# A nanobody against bacterial L-rhamnose mutarotase

The starting design was a 113-residue nanobody, modelled against a mostly helical surface of bacterial L-rhamnose mutarotase. Every structure and binding outcome described here was computed, not measured.

Target sequence: MNRRFGQIIRLKPEGADAYIRYHSAVWKDVLDTIKQCHITNYSIYHKDNILFAYFEYAGNDFEGDMDKMAADPETQKWWAVVKPLMEPIETRNANEFWADMEEIFHLD

Starting nanobody: DVQLVESGGGLVQPGGSLRLSCAASESLSEDDVMAWYRQGPGEQRELVAVIILEGFPSYADSVKGRFTISRDNAKNMVYLLMSNLRPEDTAVYYCNRINEDPWGQGTQVTVSS

Predicted starting complex, target first:
Amino acid sequence: MNRRFGQIIRLKPEGADAYIRYHSAVWKDVLDTIKQCHITNYSIYHKDNILFAYFEYAGNDFEGDMDKMAADPETQKWWAVVKPLMEPIETRNANEFWADMEEIFHLD
Amino acid sequence: DVQLVESGGGLVQPGGSLRLSCAASESLSEDDVMAWYRQGPGEQRELVAVIILEGFPSYADSVKGRFTISRDNAKNMVYLLMSNLRPEDTAVYYCNRINEDPWGQGTQVTVSS
């Protein structure tokens, strides 16, 4: 059973159009790293400068795979581009950029 | 093809300042992600600073607080203001759109007493 993740963050209004445009052509090496870290069914939705991300994790070492992703130079470069356009929400947990959301319903 | 020409490098003492310029041969898209990179002797090229639009910079940890990237889309210019320079900042500095080839000639910055 894949683990499911829902995450939320805001876009800065002045950067929202650019953020959306960049996600129409995410760099191949970034996509490859996401796949190598066992992330699947990854979608990001936008409305009113709010981003909702959904993804599933199909691996067996989540912490290790996330460390591997964070160490990837192309992913770091991609984050240097996209993170300045985003604004973490105030109610996030400590050390979060995207805030994790509680799953309140699931149907297979 | 957009040509990017770096200038403004030179020899400077530790603690000094320099302003690098990057001139584009034709209009850059507002959405182009512009970056400064540097390559020190015997080192791999590293990303130094990124700017998206005119208002969204990001910086490598090694230069944060000392370097400022800025961009003037009307003039097709990108700048890197370097302050409090250190010997480890010695490198050839390159301007480019992120992930683009080929690279220009760069501009040499040498920090030495």
């Amino acid at each position: 059973m894949n683990r499911r993740f829902g995450q939320i963050i805001r876009l800065k209004p002045e950067g929202a159009d650019a953020y959306i445009r960049y996600h129409s052509a995410v760099w191949k090496d970034v996509l490859d790293t996401i796949k190598q870290c066992h992330i699947t069914n990854y979608s990001i939705y936008h409305k009113d400068n709010i981003l909702f991300a959904y993804f599933e994790y199909a691996g067996n070492d989540f912490e290790g795979d996330m460390d591997k992703m964070a160490a990837d130079p192309e992913t770091q470069k991609w984050w240097a581009v996209v993170k300045p356009l985003m604004e973490p929400i105030e109610t996030r947990n400590a050390n979060e950029f995207w805030a994790d959301m509680e799953e309140i319903f699931h149907l297979d | 093809d957009v040509q990017l020409v770096e200038s403004g490098g030179g020899l400077v003492q530790p603690g000094g300042s320099l302003r690098l310029s990057c001139a584009a041969s034709e209009s850059l898209s507002e959405d182009d992600v512009m970056a400064w990179y540097r390559q020190g002797p015997g080192e791999q090229r590293e990303l130094v600073a990124v700017i998206i639009l005119e208002g969204f910079p990001s910086y490598a940890d090694s230069v944060k607080g000392r370097f400022t990237i800025s961009r003037d889309n009307a003039k097709n210019m990108v700048y890197l203001l370097m302050s409090n320079l250190r010997p480890e900042d010695t490198a050839v500095y390159y301007c480019n759109r992120i992930n683009e080839d080929p690279w220009g000639q760069g501009t040499q910055v040498t920090v030495s007493s």

Residues are numbered sequentially along each chain, without an antibody numbering scheme. In CDR1, D31 lay against target R21, formed a salt bridge with it and made a backbone hydrogen bond to Y22, while V33 touched target Y22 and V81. In CDR2, I52 met target Y22, V81 and L85, and F56 lay across target K12, E14, G15, P84 and L85. Nearby, S58 hydrogen-bonded to the backbone of target A80.

In CDR3, I98 and N99 both rested on target W27. Target K77 was flanked by the binder's I98 and framework L47, and hydrogen-bonded to its N99. Each design below mutated the template, meaning the best nanobody so far, initially this one.

## CDR2 and CDR1 against the target's helices

Per the run, I52->F/S58->D appeared to compromise predicted binding severely. No reliable pose emerged, so the new contacts were unknown. Phenylalanine may have been too bulky for isoleucine's place among target Y22, V81 and L85, and aspartate may have been repelled by the backbone carbonyl of target A80. Neither mutation could be singled out.

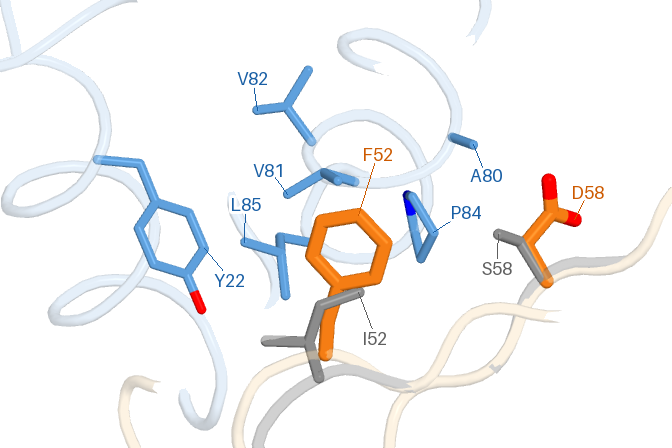
I52->F/S58->D laid onto the template's pose near target Y22, A80, V81 and L85, with old side chains gray, new ones orange and target residues blue. In every panel, a dashed line is a polar contact in that particular model; the description keeps to bonds found in a majority of the models.

In our computational screen, S58->I was predicted to weaken binding greatly, and the model could not place the nanobody with confidence. Isoleucine has no hydroxyl to offer the backbone of target A80, and it is larger than serine. Together with the aspartate design, this suggested that the site preferred a small hydrogen-bond donor.

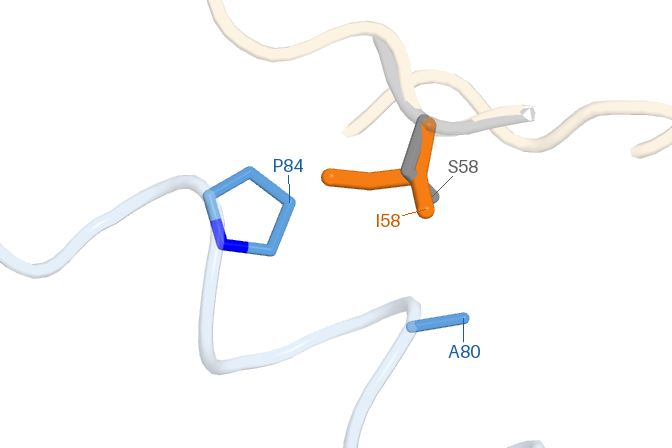
S58->I laid onto the template's pose beside target A80 and P84.

The prediction for V33->L/I98->V was a large setback, again without a dependable pose. Both mutations preserved hydrophobic character but altered shape. In CDR1, leucine moved the branch point of the side chain that met target Y22 and V81. In CDR3, valine shortened the one that met target W27 and K77. Either could have spoiled the fit.

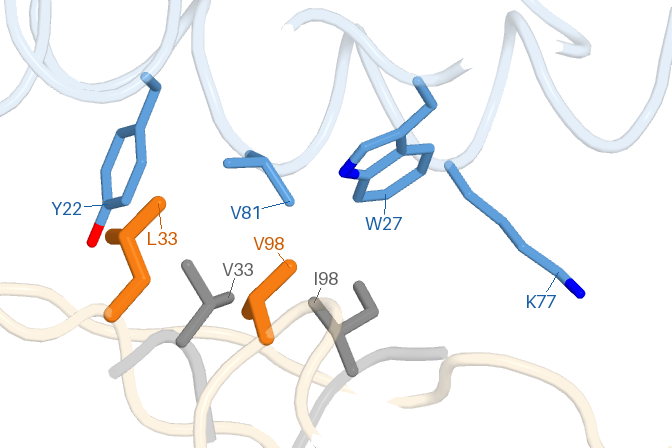
V33->L/I98->V with target Y22, W27, K77 and V81.

With I52->L/F56->Y, the binder was predicted to grip the target far worse, and its position became uncertain. Leucine rearranged the carbons that had faced target Y22, V81 and L85, while tyrosine added a hydroxyl to the ring spanning target K12 to L85. Such conservative mutations can matter where packing is close, although their effects were not separable here.

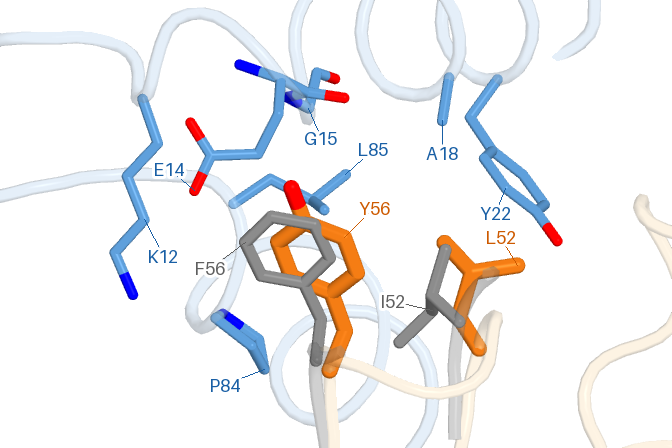
I52->L/F56->Y with target K12, E14, G15, Y22, P84 and L85.

When D31->Y/F56->W was introduced, the modelled complex was much weaker and had no well-defined arrangement. Tyrosine gave up the charge that had paired with target R21, and tryptophan put a larger ring over target G15 and P84. Lost attraction and crowding were both plausible causes. The starting design remained the template.

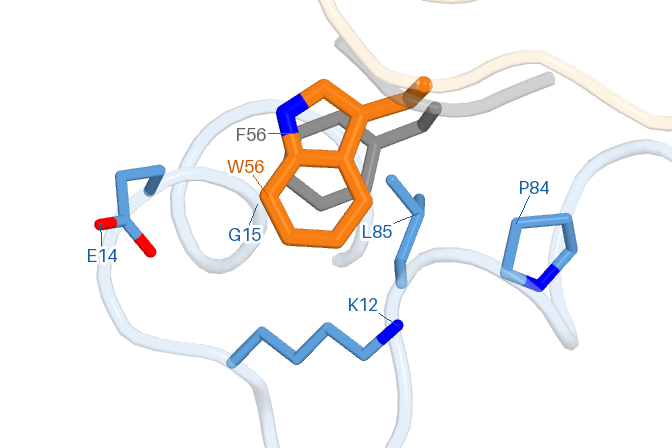
The F56->W mutation with target K12, E14, G15, P84 and L85.

## CDR3 beside target W27

In the N99->Y variant, predicted recognition of the target was far poorer. Asparagine had rested on target W27 and hydrogen-bonded to K77, but no trustworthy pose showed what tyrosine did. Although aromatic rings often pair well, this large, rigid side chain may not have fitted beside the tryptophan.

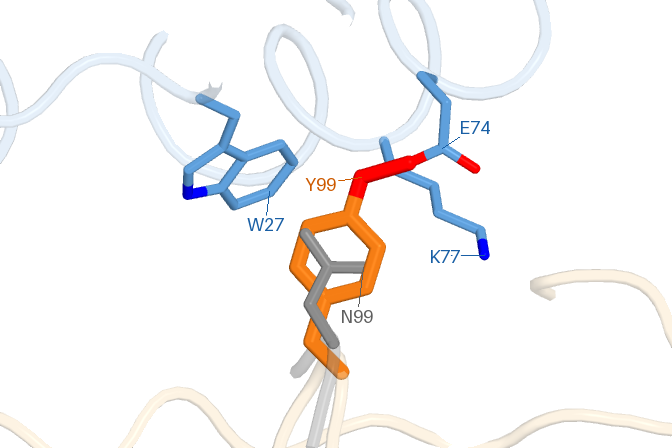
N99->Y with target W27, E74 and K77.

Per the run, P57->T/N99->R appeared to boost predicted binding, and this design became the template. In CDR2, threonine only grazed target P84, as proline had. Arginine kept the contact with target W27 but lost the hydrogen bond to K77. Elsewhere, binder I52 reached target P84, V33 left target Y22, and D31 retained only its salt bridge.

Arginine can lay its flat, charged end against a tryptophan, and it may have suited the nearby acidic target residues D29 and E74. Because the mutations came together, however, neither could be given the credit.

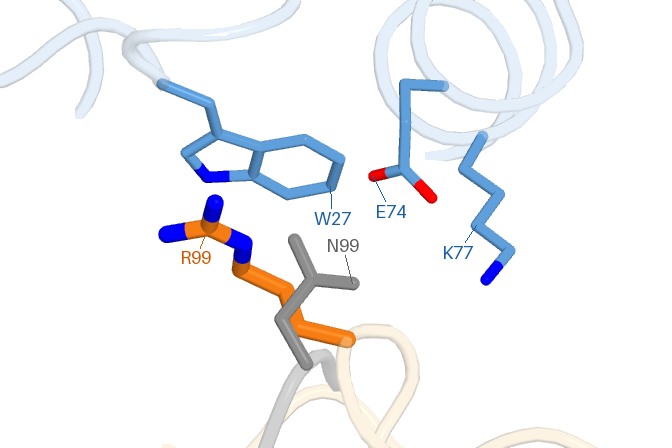
The N99->R mutation with target W27, E74 and K77.

In our computational screen, R99->G was predicted to weaken binding. Arginine had lain against target W27, whereas glycine made no lasting contact with the target. The side chain therefore seemed to contribute, though glycine may also have loosened CDR3. Arginine was retained.

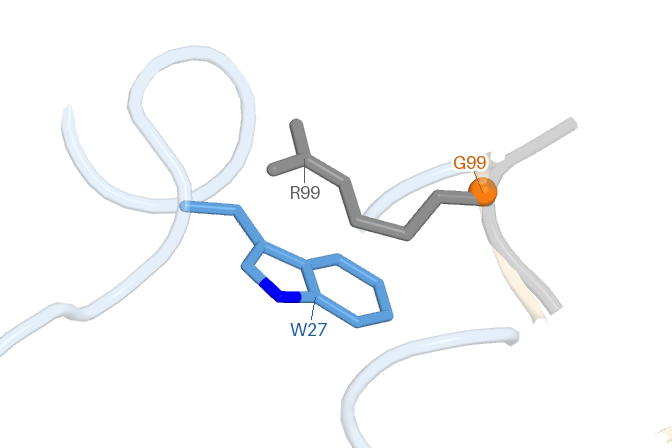
R99->G beside target W27.

## Side chains around target Y22, W27 and P84

For D31->E/F56->A, the computed result was a major setback. Glutamate preserved the salt bridge with target R21. Alanine lost the ring's contacts with target K12, E14 and G15, and only brushed P84 and L85. Binder I52 traded target Y22 for L85, and I98 gained a backbone hydrogen bond to target K77. The missing ring seemed the likelier cause, although glutamate was not tested alone.

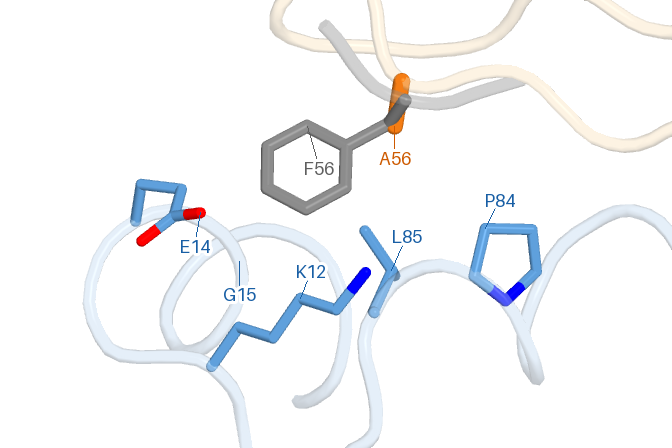
The F56->A mutation with target K12, E14, G15, P84 and L85.

With I52->V, the binder was expected to grip the target better, and the mutation entered the template. Valine kept the contacts with target Y22 and V81 but gave up P84. Binder F56 now rested on that proline, and binder V50 met target A80. A smaller side chain perhaps let its neighbours settle closer, consistent with the poor predictions for designs carrying phenylalanine or leucine here.

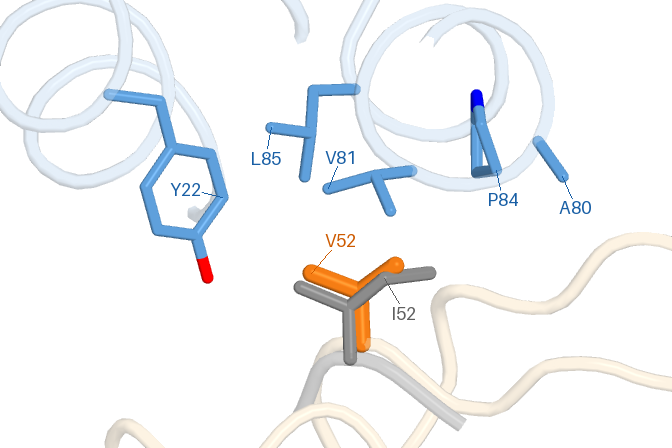
I52->V with target Y22, A80, V81, P84 and L85.

When R99->P was introduced, the predicted complex was much weaker. In the current template, arginine both touched target W27 and formed a salt bridge with E74, and proline kept only the tryptophan contact. Binder I98 also lost its packing against target K77, which instead paired with binder D101. Since proline fared worse than glycine had, its backbone constraint may have added to the cost of losing the charge.

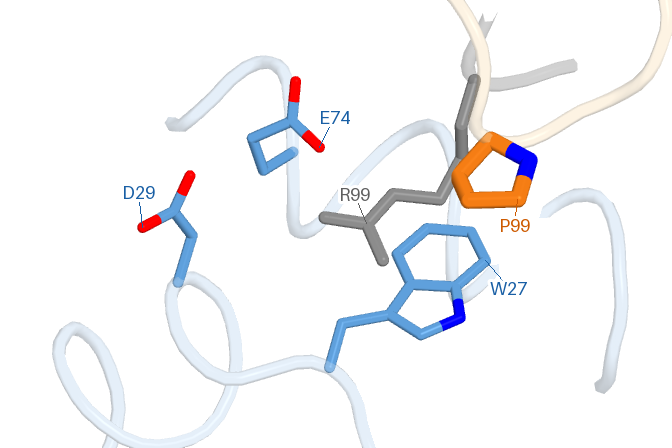
R99->P with target W27, D29 and E74.

In the F56->A/R99->H variant, modelled recognition was poorer. Of the ring's partners, alanine retained only target P84, while binder V52 and L53 picked up target L85. Histidine stayed on target W27 and replaced the salt bridge to E74 with a hydrogen bond. These substitute contacts may have cushioned the loss, but the template was unchanged.

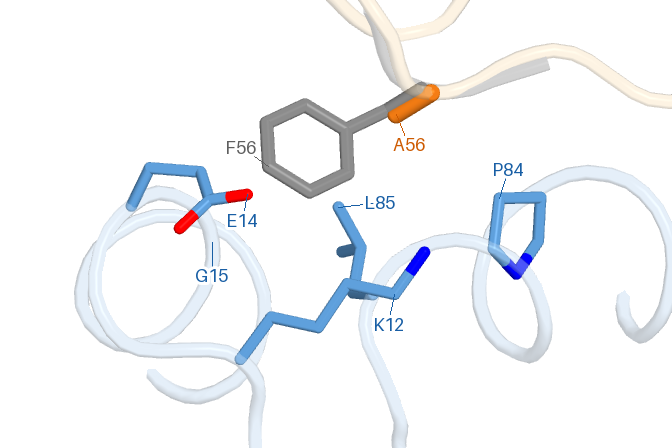
The F56->A mutation of this design with target K12, E14, G15, P84 and L85.

## CDR2 and CDR1 along target V81 to L85

Per the run, T57->S appeared to be neutral for predicted binding. Both side chains made only glancing contact with target P84, and binder S58 gained a contact with the same residue. Threonine's methyl group evidently mattered little at this peripheral position. With no clear gain, threonine stayed.

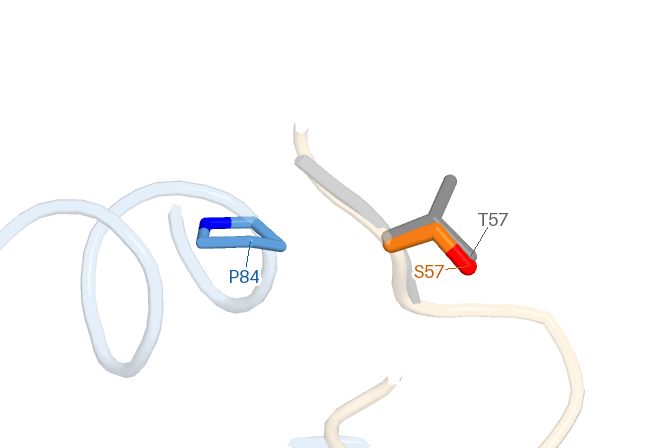
T57->S beside target P84.

In our computational screen, F56->Y/S58->P was predicted to weaken binding sharply, leaving no credible pose. Serine had both nestled against target A80 and hydrogen-bonded to its backbone, whereas proline could donate no such bond. Tyrosine again added a hydroxyl to the ring beside target K12, E14 and G15. Because it never appeared alone, its own effect remained unresolved.

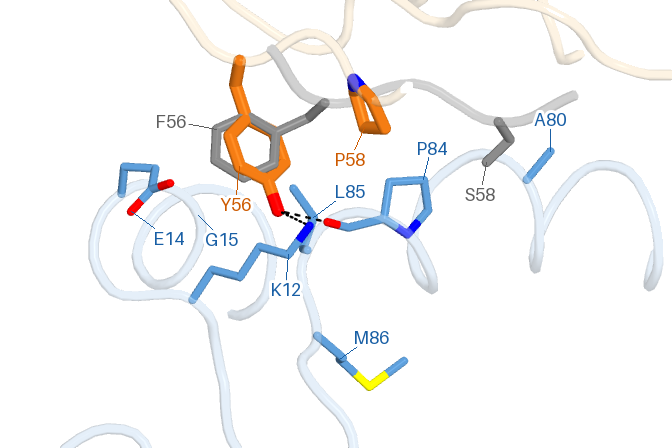
F56->Y/S58->P with target K12, E14, G15, A80, P84 and L85.

The forecast for F56->Q/T57->Y was a setback. Glutamine hydrogen-bonded to target K12 and E14 and still touched L85, but it lost G15 and P84. Tyrosine, like threonine, scarcely met target P84. The new polar bonds probably did not repay the loss of a broad nonpolar face, though tyrosine could also have contributed.

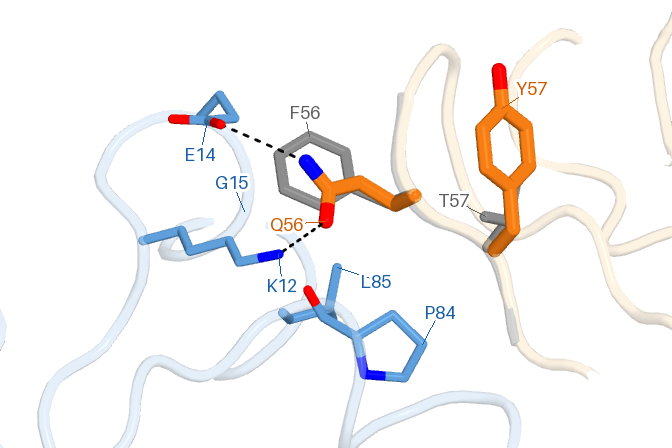
F56->Q/T57->Y with target K12, E14, G15, P84 and L85.

With V33->I, the binder was predicted to grip the target better, and this design became the template. Valine had been touching only target V81, while isoleucine reached Y22 as well. Its extra carbon seemed to fill a small gap. Unlike the leucine tried earlier in a double mutant, it also kept valine's branching next to the backbone.

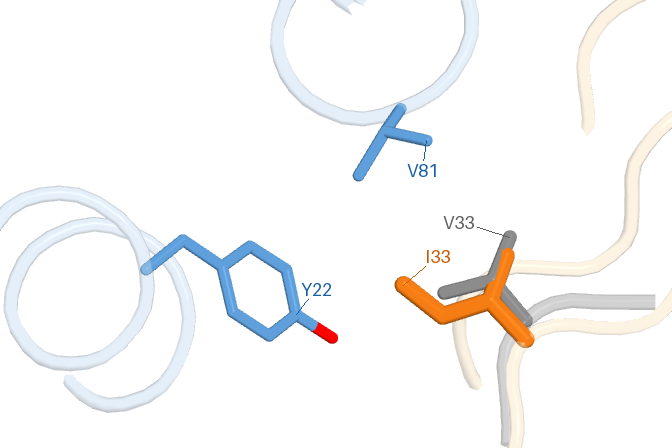
V33->I with target Y22 and V81.

When F56->N was introduced, the computed complex was far weaker, so phenylalanine stayed. Asparagine still touched target P84 and L85 and added a hydrogen bond to the P84 backbone, but it no longer reached K12, E14 or G15. This single mutation gave the clearest sign that the ring mattered, probably because it spanned both sides of the site.

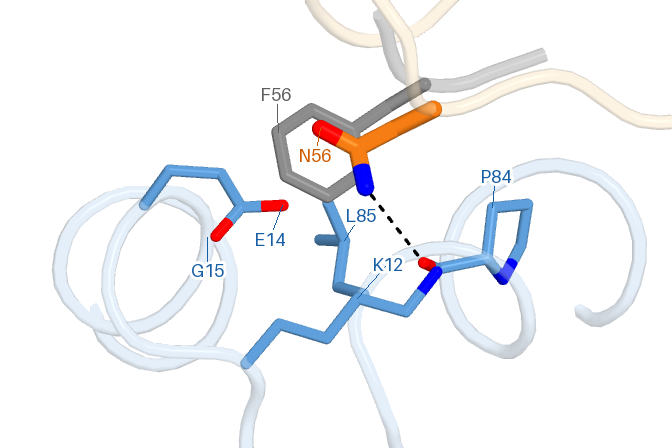
F56->N with target K12, E14, G15, P84 and L85.

## The resulting complex and the target's preferences

The best design carried V33->I/I52->V/P57->T/N99->R. It was predicted to bind far better than the starting nanobody, with a confidently modelled interface.

Final nanobody: DVQLVESGGGLVQPGGSLRLSCAASESLSEDDIMAWYRQGPGEQRELVAVIVLEGFTSYADSVKGRFTISRDNAKNMVYLLMSNLRPEDTAVYYCNRIREDPWGQGTQVTVSS

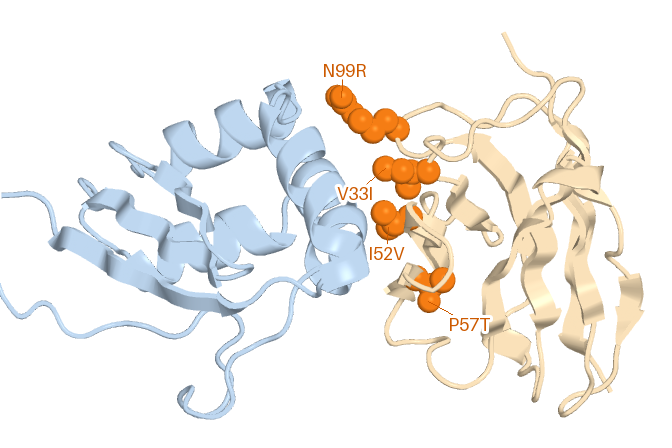
The whole final complex, with the target pale blue, the binder pale orange and side chains that differ from the start as orange spheres.

The predictions favored closely sized, beta-branched side chains against target Y22 and V81, namely isoleucine at binder position 33 and valine at 52. They favored phenylalanine at 56, reaching from target K12, E14 and G15 to P84 and L85, and serine at 58 for the backbone of target A80. At 99 they favored arginine, which in the final model lay on target W27 and formed salt bridges with D29 and E74.

Binder D31 supplied an acid for target R21, I98 packed against target W27 and K77, and L47 also met K77, although none was varied alone. Position 57 accepted threonine or serine about equally. The predictions argued against replacing the ring at 56, losing the hydroxyl at 58, or putting tyrosine, glycine or proline at 99. With less certainty, they also discouraged leucine at 33 and leucine or phenylalanine at 52.